Reading a nanobody interface with vacuolar ATP synthase subunit E

The target is subunit E of the vacuolar ATP synthase, a proton pump, from Agaricomycotina fungi. Its binding site combines beta strands with neighboring loops and helical surface, and mixes hydrophobic with charged side chains.

Target sequence: MASRGLSEEEALTEMNKMVAFIKQEAQEKAREIKAKLVKQEQQAIDAQYEKKRKGAEVAQKIAQSNLTNKARLRLLSRREEHLQDLFSTARSAISSLSQDSDRYTKFLEDVILQGFLSILEPEVKVFSRPQDVNTAKVAASRAAEGYKSISGKSVSFTVEGTLSGDLAGGVKLISGSNRISLDNTLDERLRLLEDRMLPEIRKDLFGINENRKFYT

Starting nanobody sequence: QVQLQESGGGLVQAGGSLRLSCTTSGFTYSYGDESWFRQAPGEEREFVGAIPSLVDITDYADSVKGRFTISRDNAKNTFYLQMNSLKTEDTAVYYCAKRGNTIYTDREENYKYWGQGTQVTVSS

Predicted complex (target, then binder):
């Protein structure tokens, strides 16, 4: 620190300042490199763990799907049995409808009116069970009045008791031209319901495997 | 599985007769409207005749009235087309059809189930 070293002291101070700057920049870069390496290693560990988790998740889903499929096939078989029992019960209930005279007459009126509106011809042949002829005549007369009220047209009809007496009930309609046929028997309405409902019921069984677990 | 199968087609001389059969299987119920259609080469499919469910009232295309008769045997799940006085213009593939979502008509779109067809050839 002699006076002669004042210029040397200034030069040394500037050199030390440069060294400190280089040191600080190197330390900042080293910290930056360390941070990048730690982040890269963390990302590699996370990626490896994620791969193992996905693999285990897939294996679990496959195993659960296989157990669910076995259970579904057995449940489907029992559901088919229950569906057949349901439609057999519905057929019995529908058969009892024809024993309630007031409800049955109204039912016949409604299905004959639907037939008149569907056929839209001046003449219609109505066919009933032999035991239903008188009831069908009353129902058809009321339906013809309803047809005139709704369509503004008249219809003439005949009623014949030529359907099998062992049907559940209802009527068959044939247009006067014989070109249009409408089966409004209870038996056919049950068949149409079965044909429409079975695909939907089966779709519910197959289409809801994950959500179905939460309802038991 | 619902299936219809035609049989009884073949070659016949004009003025001759053939009887076609349609056997049905896989139906839950034995009832249903049944019909016959035919398709000549290069033409659209045309209505031949029908027998509605539950009644013995048949309907026929004008071109076959008096020559063709439809009948059924519910015990055998089979219905028939008896073709008499055959003409060369009756040459076609004949199809049986059964039951749609609506009433039967002479319109093919009202029928859900169809057979594969059987060839009928009427030679002069």
């Amino acid at each position: 620190m002699a006076s002669r070293g004042l210029s040397e002291e200034e030069a040394l101070t500037e050199m030390n300042k440069m060294v400190a700057f280089i040191k600080q920049e190197a330390q900042e870069k080293a910290r930056e490199i360390k941070a990048k390496l730690v982040k890269q290693e963390q990302q590699a560990i996370d990626a490896q763990y994620e791969k193992k988790r996905k693999g285990a998740e897939v294996a679990q889903k496959i195993a659960q799907s296989n157990l669910t499929n076995k259970a579904r096939l057995r449940l489907l078989s029992r559901r088919e049995e229950h569906l057949q029992d349901l439609f057999s019960t519905a057929r019995s209930a529908i058969s009892s409808l024809s024993q309630d005279s007031d409800r049955y007459t109204k039912f016949l009126e409604d299905v004959i009116l639907q037939g008149f509106l569907s056929i839209l011809e001046p003449e219609v042949k109505v066919f009933s069970r032999p035991q239903d002829v008188n009831t069908a005549k009353v129902a058809a007369s009321r339906a013809a009045e309803g047809y005139k009220s709704i369509s503004g047209k008249s219809v003439s009809f005949t009623v014949e008791g030529t359907l099998s007496g062992d049907l559940a009930g209802g009527v068959k309609l044939i247009s006067g031209s014989n070109r249009i046929s409408l089966d409004n028997t209870l038996d056919e309405r049950l068949r149409l319901l079965e044909d429409r409902m079975l695909p939907e019921i089966r779709k519910d069984l197959f289409g809801i495997n994950e959500n179905r677990k939460f309802y038991t | 599985q619902v299936q219809l199968q035609e049989s009884g087609g073949g070659l016949v001389q004009a003025g001759g007769s053939l009887r076609l059969s349609c056997t049905t299987s896989g139906f839950t119920y034995s009832y249903g409207d049944e019909s016959w259609f035919r398709q000549a080469p290069g033409e659209e499919r045309e209505f031949v005749g029908a027998i509605p469910s539950l009644v013995d009232i048949t309907d026929y295309a004008d071109s076959v009235k008096g020559r063709f008769t439809i009948s059924r045997d519910n015990a055998k799940n089979t219905f028939y087309l008896q073709m008499n006085s055959l003409k060369t213009e009756d040459t076609a593939v004949y199809y049986c059809a059964k039951r749609g979502n609506t009433i039967y008509t002479d319109r093919e779109e009202n029928y859900k189930y169809w057979g594969q067809g059987t060839q009928v050839t009427v030679s002069s």

Residues are numbered sequentially along each chain, without an antibody numbering scheme. At the start, the binder's CDR1 loop reaches target Lys172, Arg191 and Glu194, CDR2 covers Phe127 and Ile174, and CDR3 meets Arg179, Ile180 and Glu188. All structures and outcomes here are computed; none is measured. Each mutant is made from, and compared with, the best design so far, called the template.

1. Binder Ile57, in CDR2, rests against target Phe127 and Asn178. Would the Ile57 to Pro mutant be expected to bind less well than the template? Prediction: Yes, far less well. No reliable pose emerges, and Ile57 stays. Proline offers less hydrophobic surface and restricts the backbone, and either change could unsettle this part of the loop.

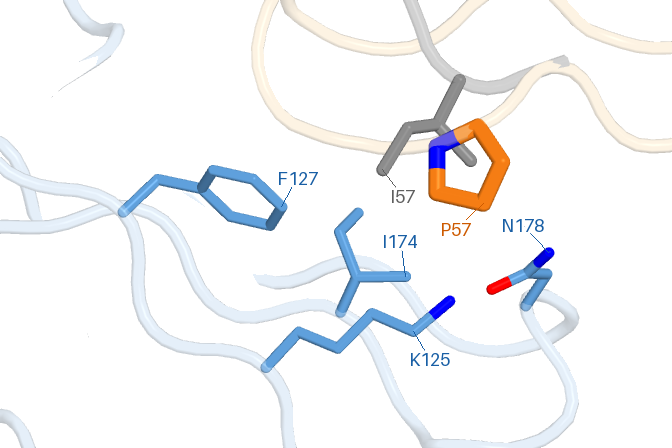
Ile57 to Pro, with the old side chain in gray, the new one in orange, and target Lys125, Phe127, Ile174 and Asn178 in blue. Throughout, dashed lines are the polar contacts of just the one model drawn; the text counts only contacts that most of the models share.

2. Binder Asp106, in CDR3, forms a salt bridge with target Arg179. Is the Asp106 to Tyr mutant expected to keep, gain or lose binding? Prediction: Likely to lose binding, by a large margin. The mutant cannot be placed with confidence, and the template is unchanged. A plausible reason is that neutral, bulky tyrosine cannot supply the negative charge that pairs with the arginine.

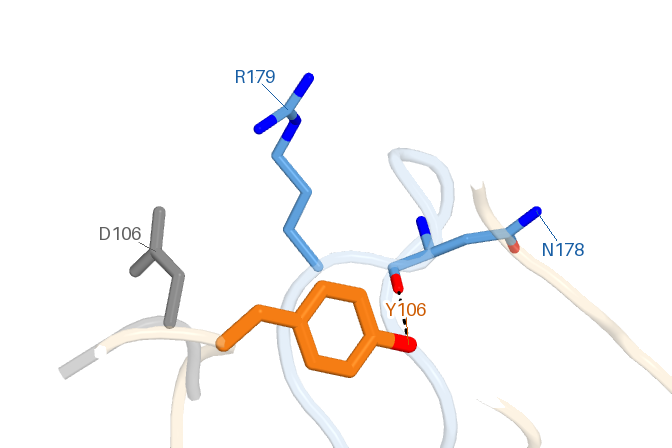
Asp106 to Tyr, beside target Asn178 and Arg179.

3. Binder Asp59, in CDR2, only grazes target Asn178 and Arg179. Is predicted binding diminished in the Asp59 to Leu mutant? Prediction: No; it is enhanced, and Leu59 joins the template. The leucine lies against target Arg179. Elsewhere, binder Ile57 gains contact with target Ile174 and binder Thr105 with target Ser181, although binder Arg107 comes near the like charge of Arg179. Arginine has a hydrocarbon stem as well as a charged tip, so a leucine that packs against it may be worth more than an aspartate that forms no salt bridge.

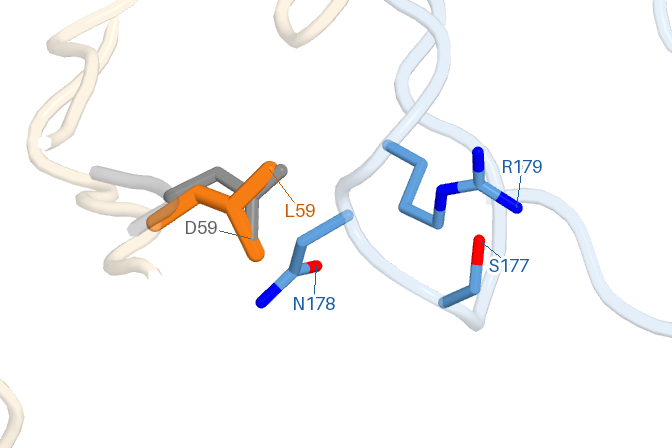
Asp59 to Leu, with target Ser177, Asn178 and Arg179.

4. Binder Thr102, in CDR3, makes only glancing contact with target Ser181 and Leu182. Does Thr102 to Trp make the nanobody a weaker binder in the model? Prediction: Yes, much weaker. There is no dependable pose, and Thr102 stays. The large indole ring may be hard to accommodate, but the threonine's light contacts do not establish a cause.

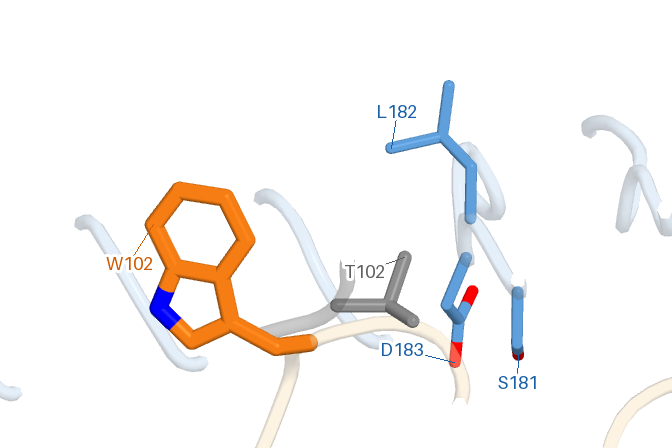
Thr102 to Trp, with target Ser181, Leu182 and Asp183.

5. Binder Thr28, in CDR1, just brushes target Glu194. Would the Thr28 to Lys mutant be expected to bind less well than the template? Prediction: No, about as well. The lysine forms a salt bridge with target Glu80, while binder Arg99 comes close to the positive charge of target Arg191. A salt bridge at an interface's edge may add little because water competes for both charges. The replacement is not carried forward.

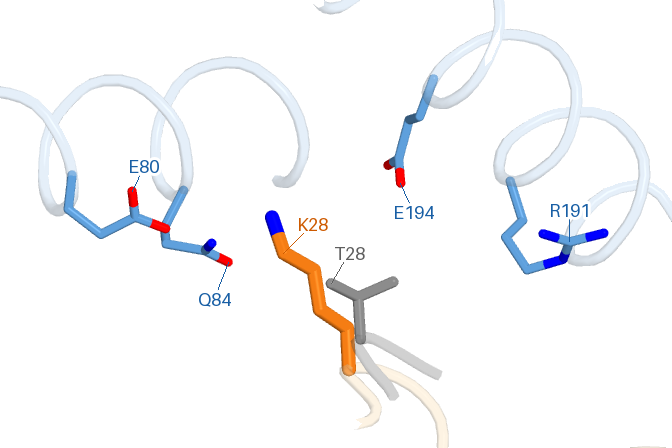
Thr28 to Lys, with target Glu80, Gln84, Arg191 and Glu194.

6. Binder Thr102 still sits lightly against target Ser181 and Leu182. Should we expect the Thr102 to Ser mutant to keep, gain or lose binding? Prediction: Likely to lose a great deal on this template, which stays as it is. No trustworthy pose results. Serine keeps the hydroxyl and lacks only a methyl group, and the contacts do not explain so large an effect.

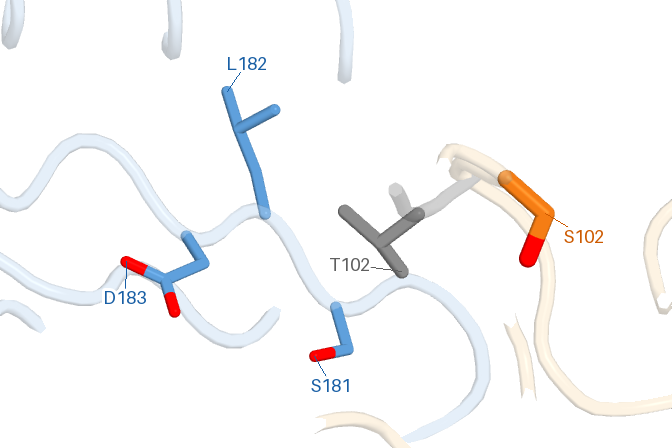
Thr102 to Ser, with target Ser181, Leu182 and Asp183.

7. Binder Ile103, in CDR3, shares a backbone-to-backbone hydrogen bond with target Ser181. Is computed binding diminished in the Ile103 to Arg mutant? Prediction: Yes, greatly diminished. The mutant's placement is uncertain, and Ile103 stays. Arginine can in principle make the same backbone bond, so the loss may reflect how the loop holds its shape in this particular template.

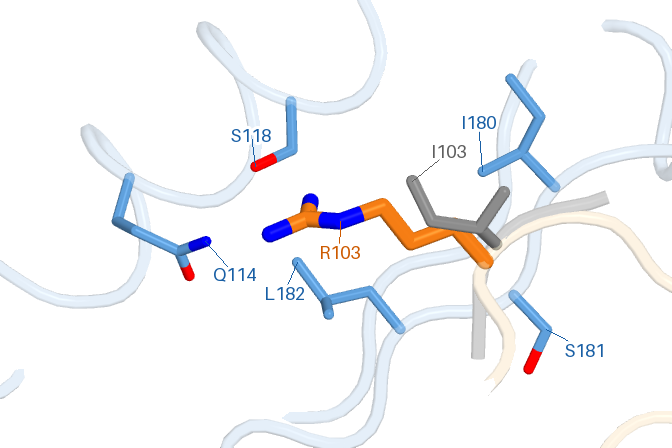
Ile103 to Arg, with target Gln114, Ser118, Ile180, Ser181 and Leu182.

8. Binder Arg99, in CDR3, pairs with target Glu188 and lies against Arg191 in the starting design, but has no consistent target contact in the template. Does Arg99 to Ala make the nanobody a weaker binder in the model? Prediction: No, a stronger one, and Ala99 is carried forward. Alanine has no consistent contact either, so direct contacts do not explain the gain. Removing a long, positive side chain might ease repulsion from target Arg191 or let CDR3 settle.

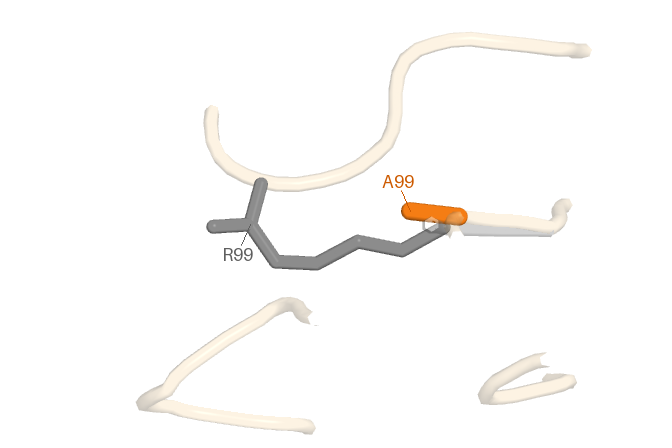
Arg99 to Ala, with no target residue near enough to be drawn.

9. Binder Asn101, in CDR3, hydrogen-bonds to the backbone of target Asp183. Would the Asn101 to Asp mutant be expected to bind less well than the template? Prediction: Yes, far less well. The model finds no convincing pose, and Asn101 stays. Aspartate has nearly the same shape, but its side chain cannot donate a hydrogen bond, and its charge is probably unwelcome near target Asp183 and Glu188.

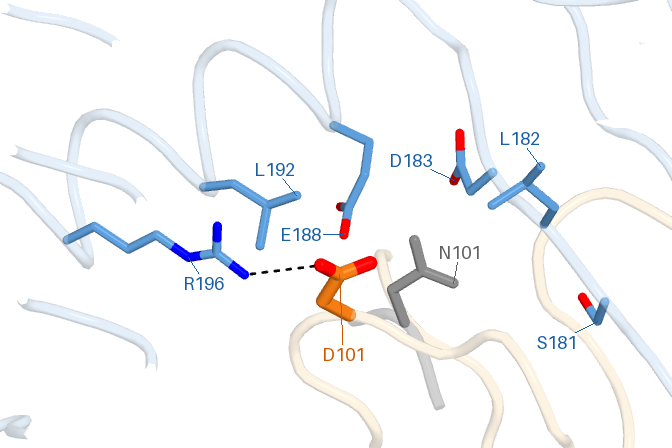
Asn101 to Asp, with target residues including Ser181, Leu182, Asp183 and Glu188.

10. Binder Thr105, in CDR3, hydrogen-bonds to the backbone of target Arg179 through both its own backbone and its side chain. Is the Thr105 to Ile mutant expected to keep, gain or lose binding? Prediction: Likely to gain binding, so Ile105 enters the template. It retains the backbone bond and packs against target Arg179 and Ser181, while binder Pro52 loses contact with Ser181. Isoleucine shares threonine's branched, strand-friendly shape, and its extra packing apparently outweighs the lost hydroxyl bond.

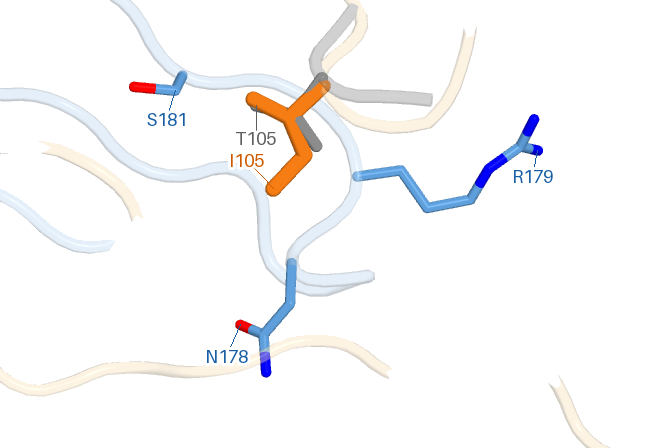
Thr105 to Ile, with target Asn178, Arg179 and Ser181.

11. Binder Tyr31, in CDR1, leans on the target's helical residues Asp187 and Arg191. Is predicted binding diminished in the Tyr31 to Arg mutant? Prediction: No, it is about the same, and Tyr31 stays. The arginine finds no lasting partner. Binder Asn101 gains a hydrogen bond to the backbone of target Asp183, while binder Val55 loses contact with target Lys172. Either these shifts balance out or the tyrosine's packing contributes little.

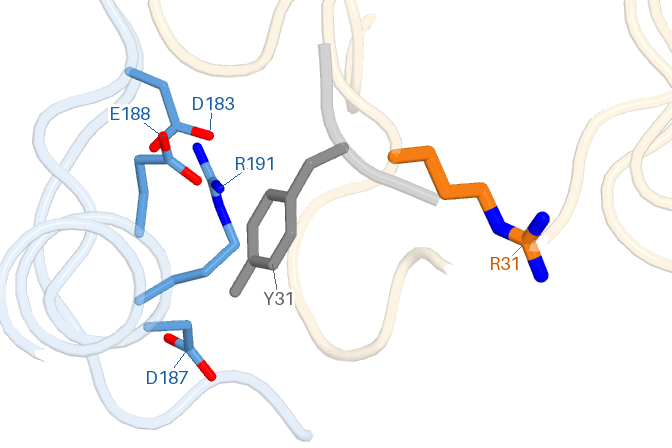
Tyr31 to Arg, with target Asp183, Asp187, Glu188 and Arg191.

12. In the template that now carries Ala99 and Ile105, binder Ile103 still pairs its backbone with that of target Ser181. Does Ile103 to Arg make this version a weaker binder in the model? Prediction: No, binding is essentially unchanged, and the replacement is not kept. Arginine preserves the backbone bond and adds a hydrogen bond to the backbone of target Ser118. The contrast with mutant 7 suggests a more securely seated CDR3, though neither intervening replacement can be credited alone.

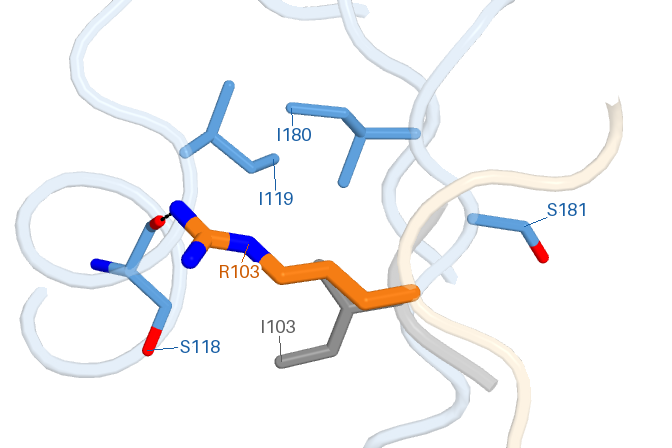
Ile103 to Arg, with target Ser118, Ile119, Ile180 and Ser181.

13. Binder Asp33, in CDR1, makes a salt bridge with target Lys172 and a hydrogen bond to Ser181. Would the Asp33 to Asn mutant be expected to bind less well than the template? Prediction: Yes, less well, so Asp33 stays. Asparagine keeps the hydrogen bond but loses the salt bridge, and binder Val55 no longer rests on Lys172. Since the two side chains are similar in shape, the missing charge is the likely cause.

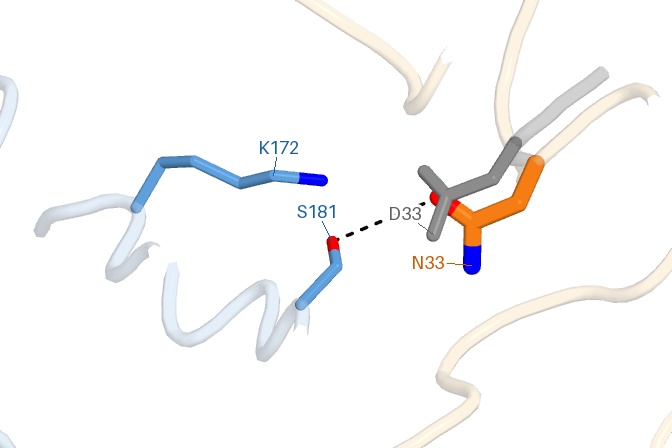
Asp33 to Asn, with target Lys172 and Ser181.

14. Binder Thr102 now skims only target Ser181. Should we expect the Thr102 to Gln mutant to keep, gain or lose binding? Prediction: Likely to keep it. Glutamine makes only faint contact with target Ser181 and Leu182, so its longer reach seems to find nothing useful. The template retains threonine.

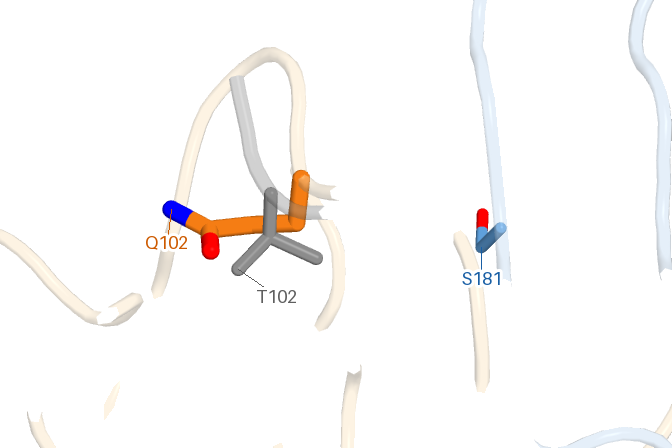
Thr102 to Gln, beside target Ser181.

15. The same template leaves binder Thr102 in marginal contact with target Ser181. Is computed binding diminished by Thr102 to Ser in this setting? Prediction: No, it is about the same, and the template stands. Serine grazes target Ser181 and Leu182, and binder Asn101 gains a hydrogen bond to the backbone of target Asp183. Set beside mutant 6, this suggests that the need for threonine's methyl group depends on the rest of CDR3.

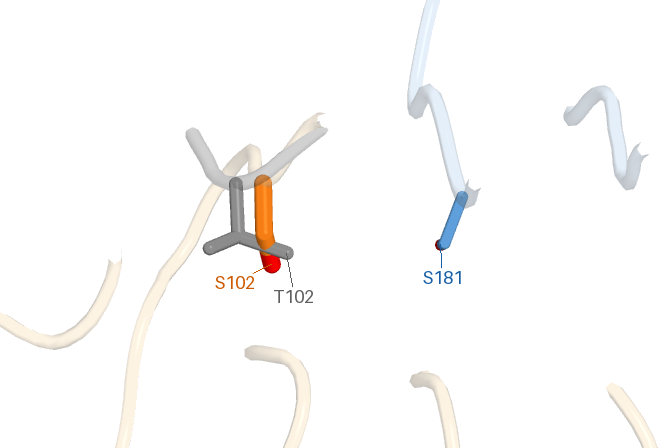
Thr102 to Ser, beside target Ser181.

The best design combines Asp59 to Leu, Arg99 to Ala and Thr105 to Ile. It is predicted to bind far better than the starting nanobody, and its interface is modelled with confidence.

Final sequence: QVQLQESGGGLVQAGGSLRLSCTTSGFTYSYGDESWFRQAPGEEREFVGAIPSLVDITLYADSVKGRFTISRDNAKNTFYLQMNSLKTEDTAVYYCAKAGNTIYIDREENYKYWGQGTQVTVSS

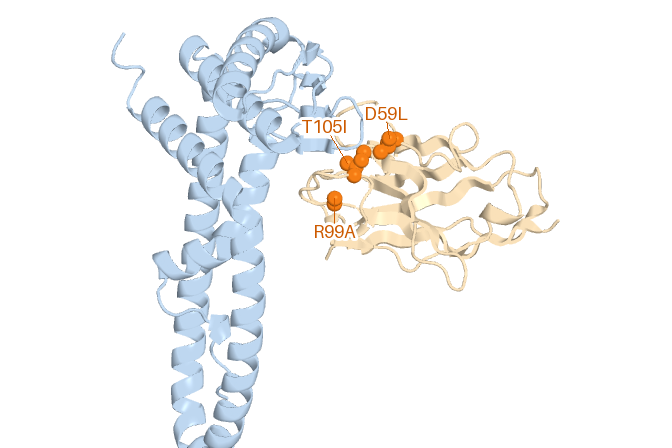
The whole final complex, with the target in pale blue, the binder in pale orange and the side chains that differ from the start as orange spheres.

The predictions favor a binder whose CDR3 runs alongside target residues 179 to 181, with backbone hydrogen bonds from binder positions 103 and 105, and binder Tyr104 against target Ile180. They favor hydrophobic side chains at binder positions 59 and 105, around target Arg179, while binder Pro52, Val55 and Ile57 cover the patch formed by target Phe127 and Ile174. Negative charge is favored where it has a partner, as binder Asp33 does in target Lys172 and binder Asp106 in target Arg179. At binder position 101 the preference is for a neutral amide, and at 99 for small alanine over arginine.

The predictions argue against proline at binder position 57, aspartate at 101 and giving up the charge at 33 or 106. Positive side chains at 28 and 31 bring no computed gain. Serine at 102 and arginine at 103 are tolerated in the final template but very costly in an earlier one, where tryptophan at 102 also fares badly, so a replacement in this loop is best judged in the design that will carry it.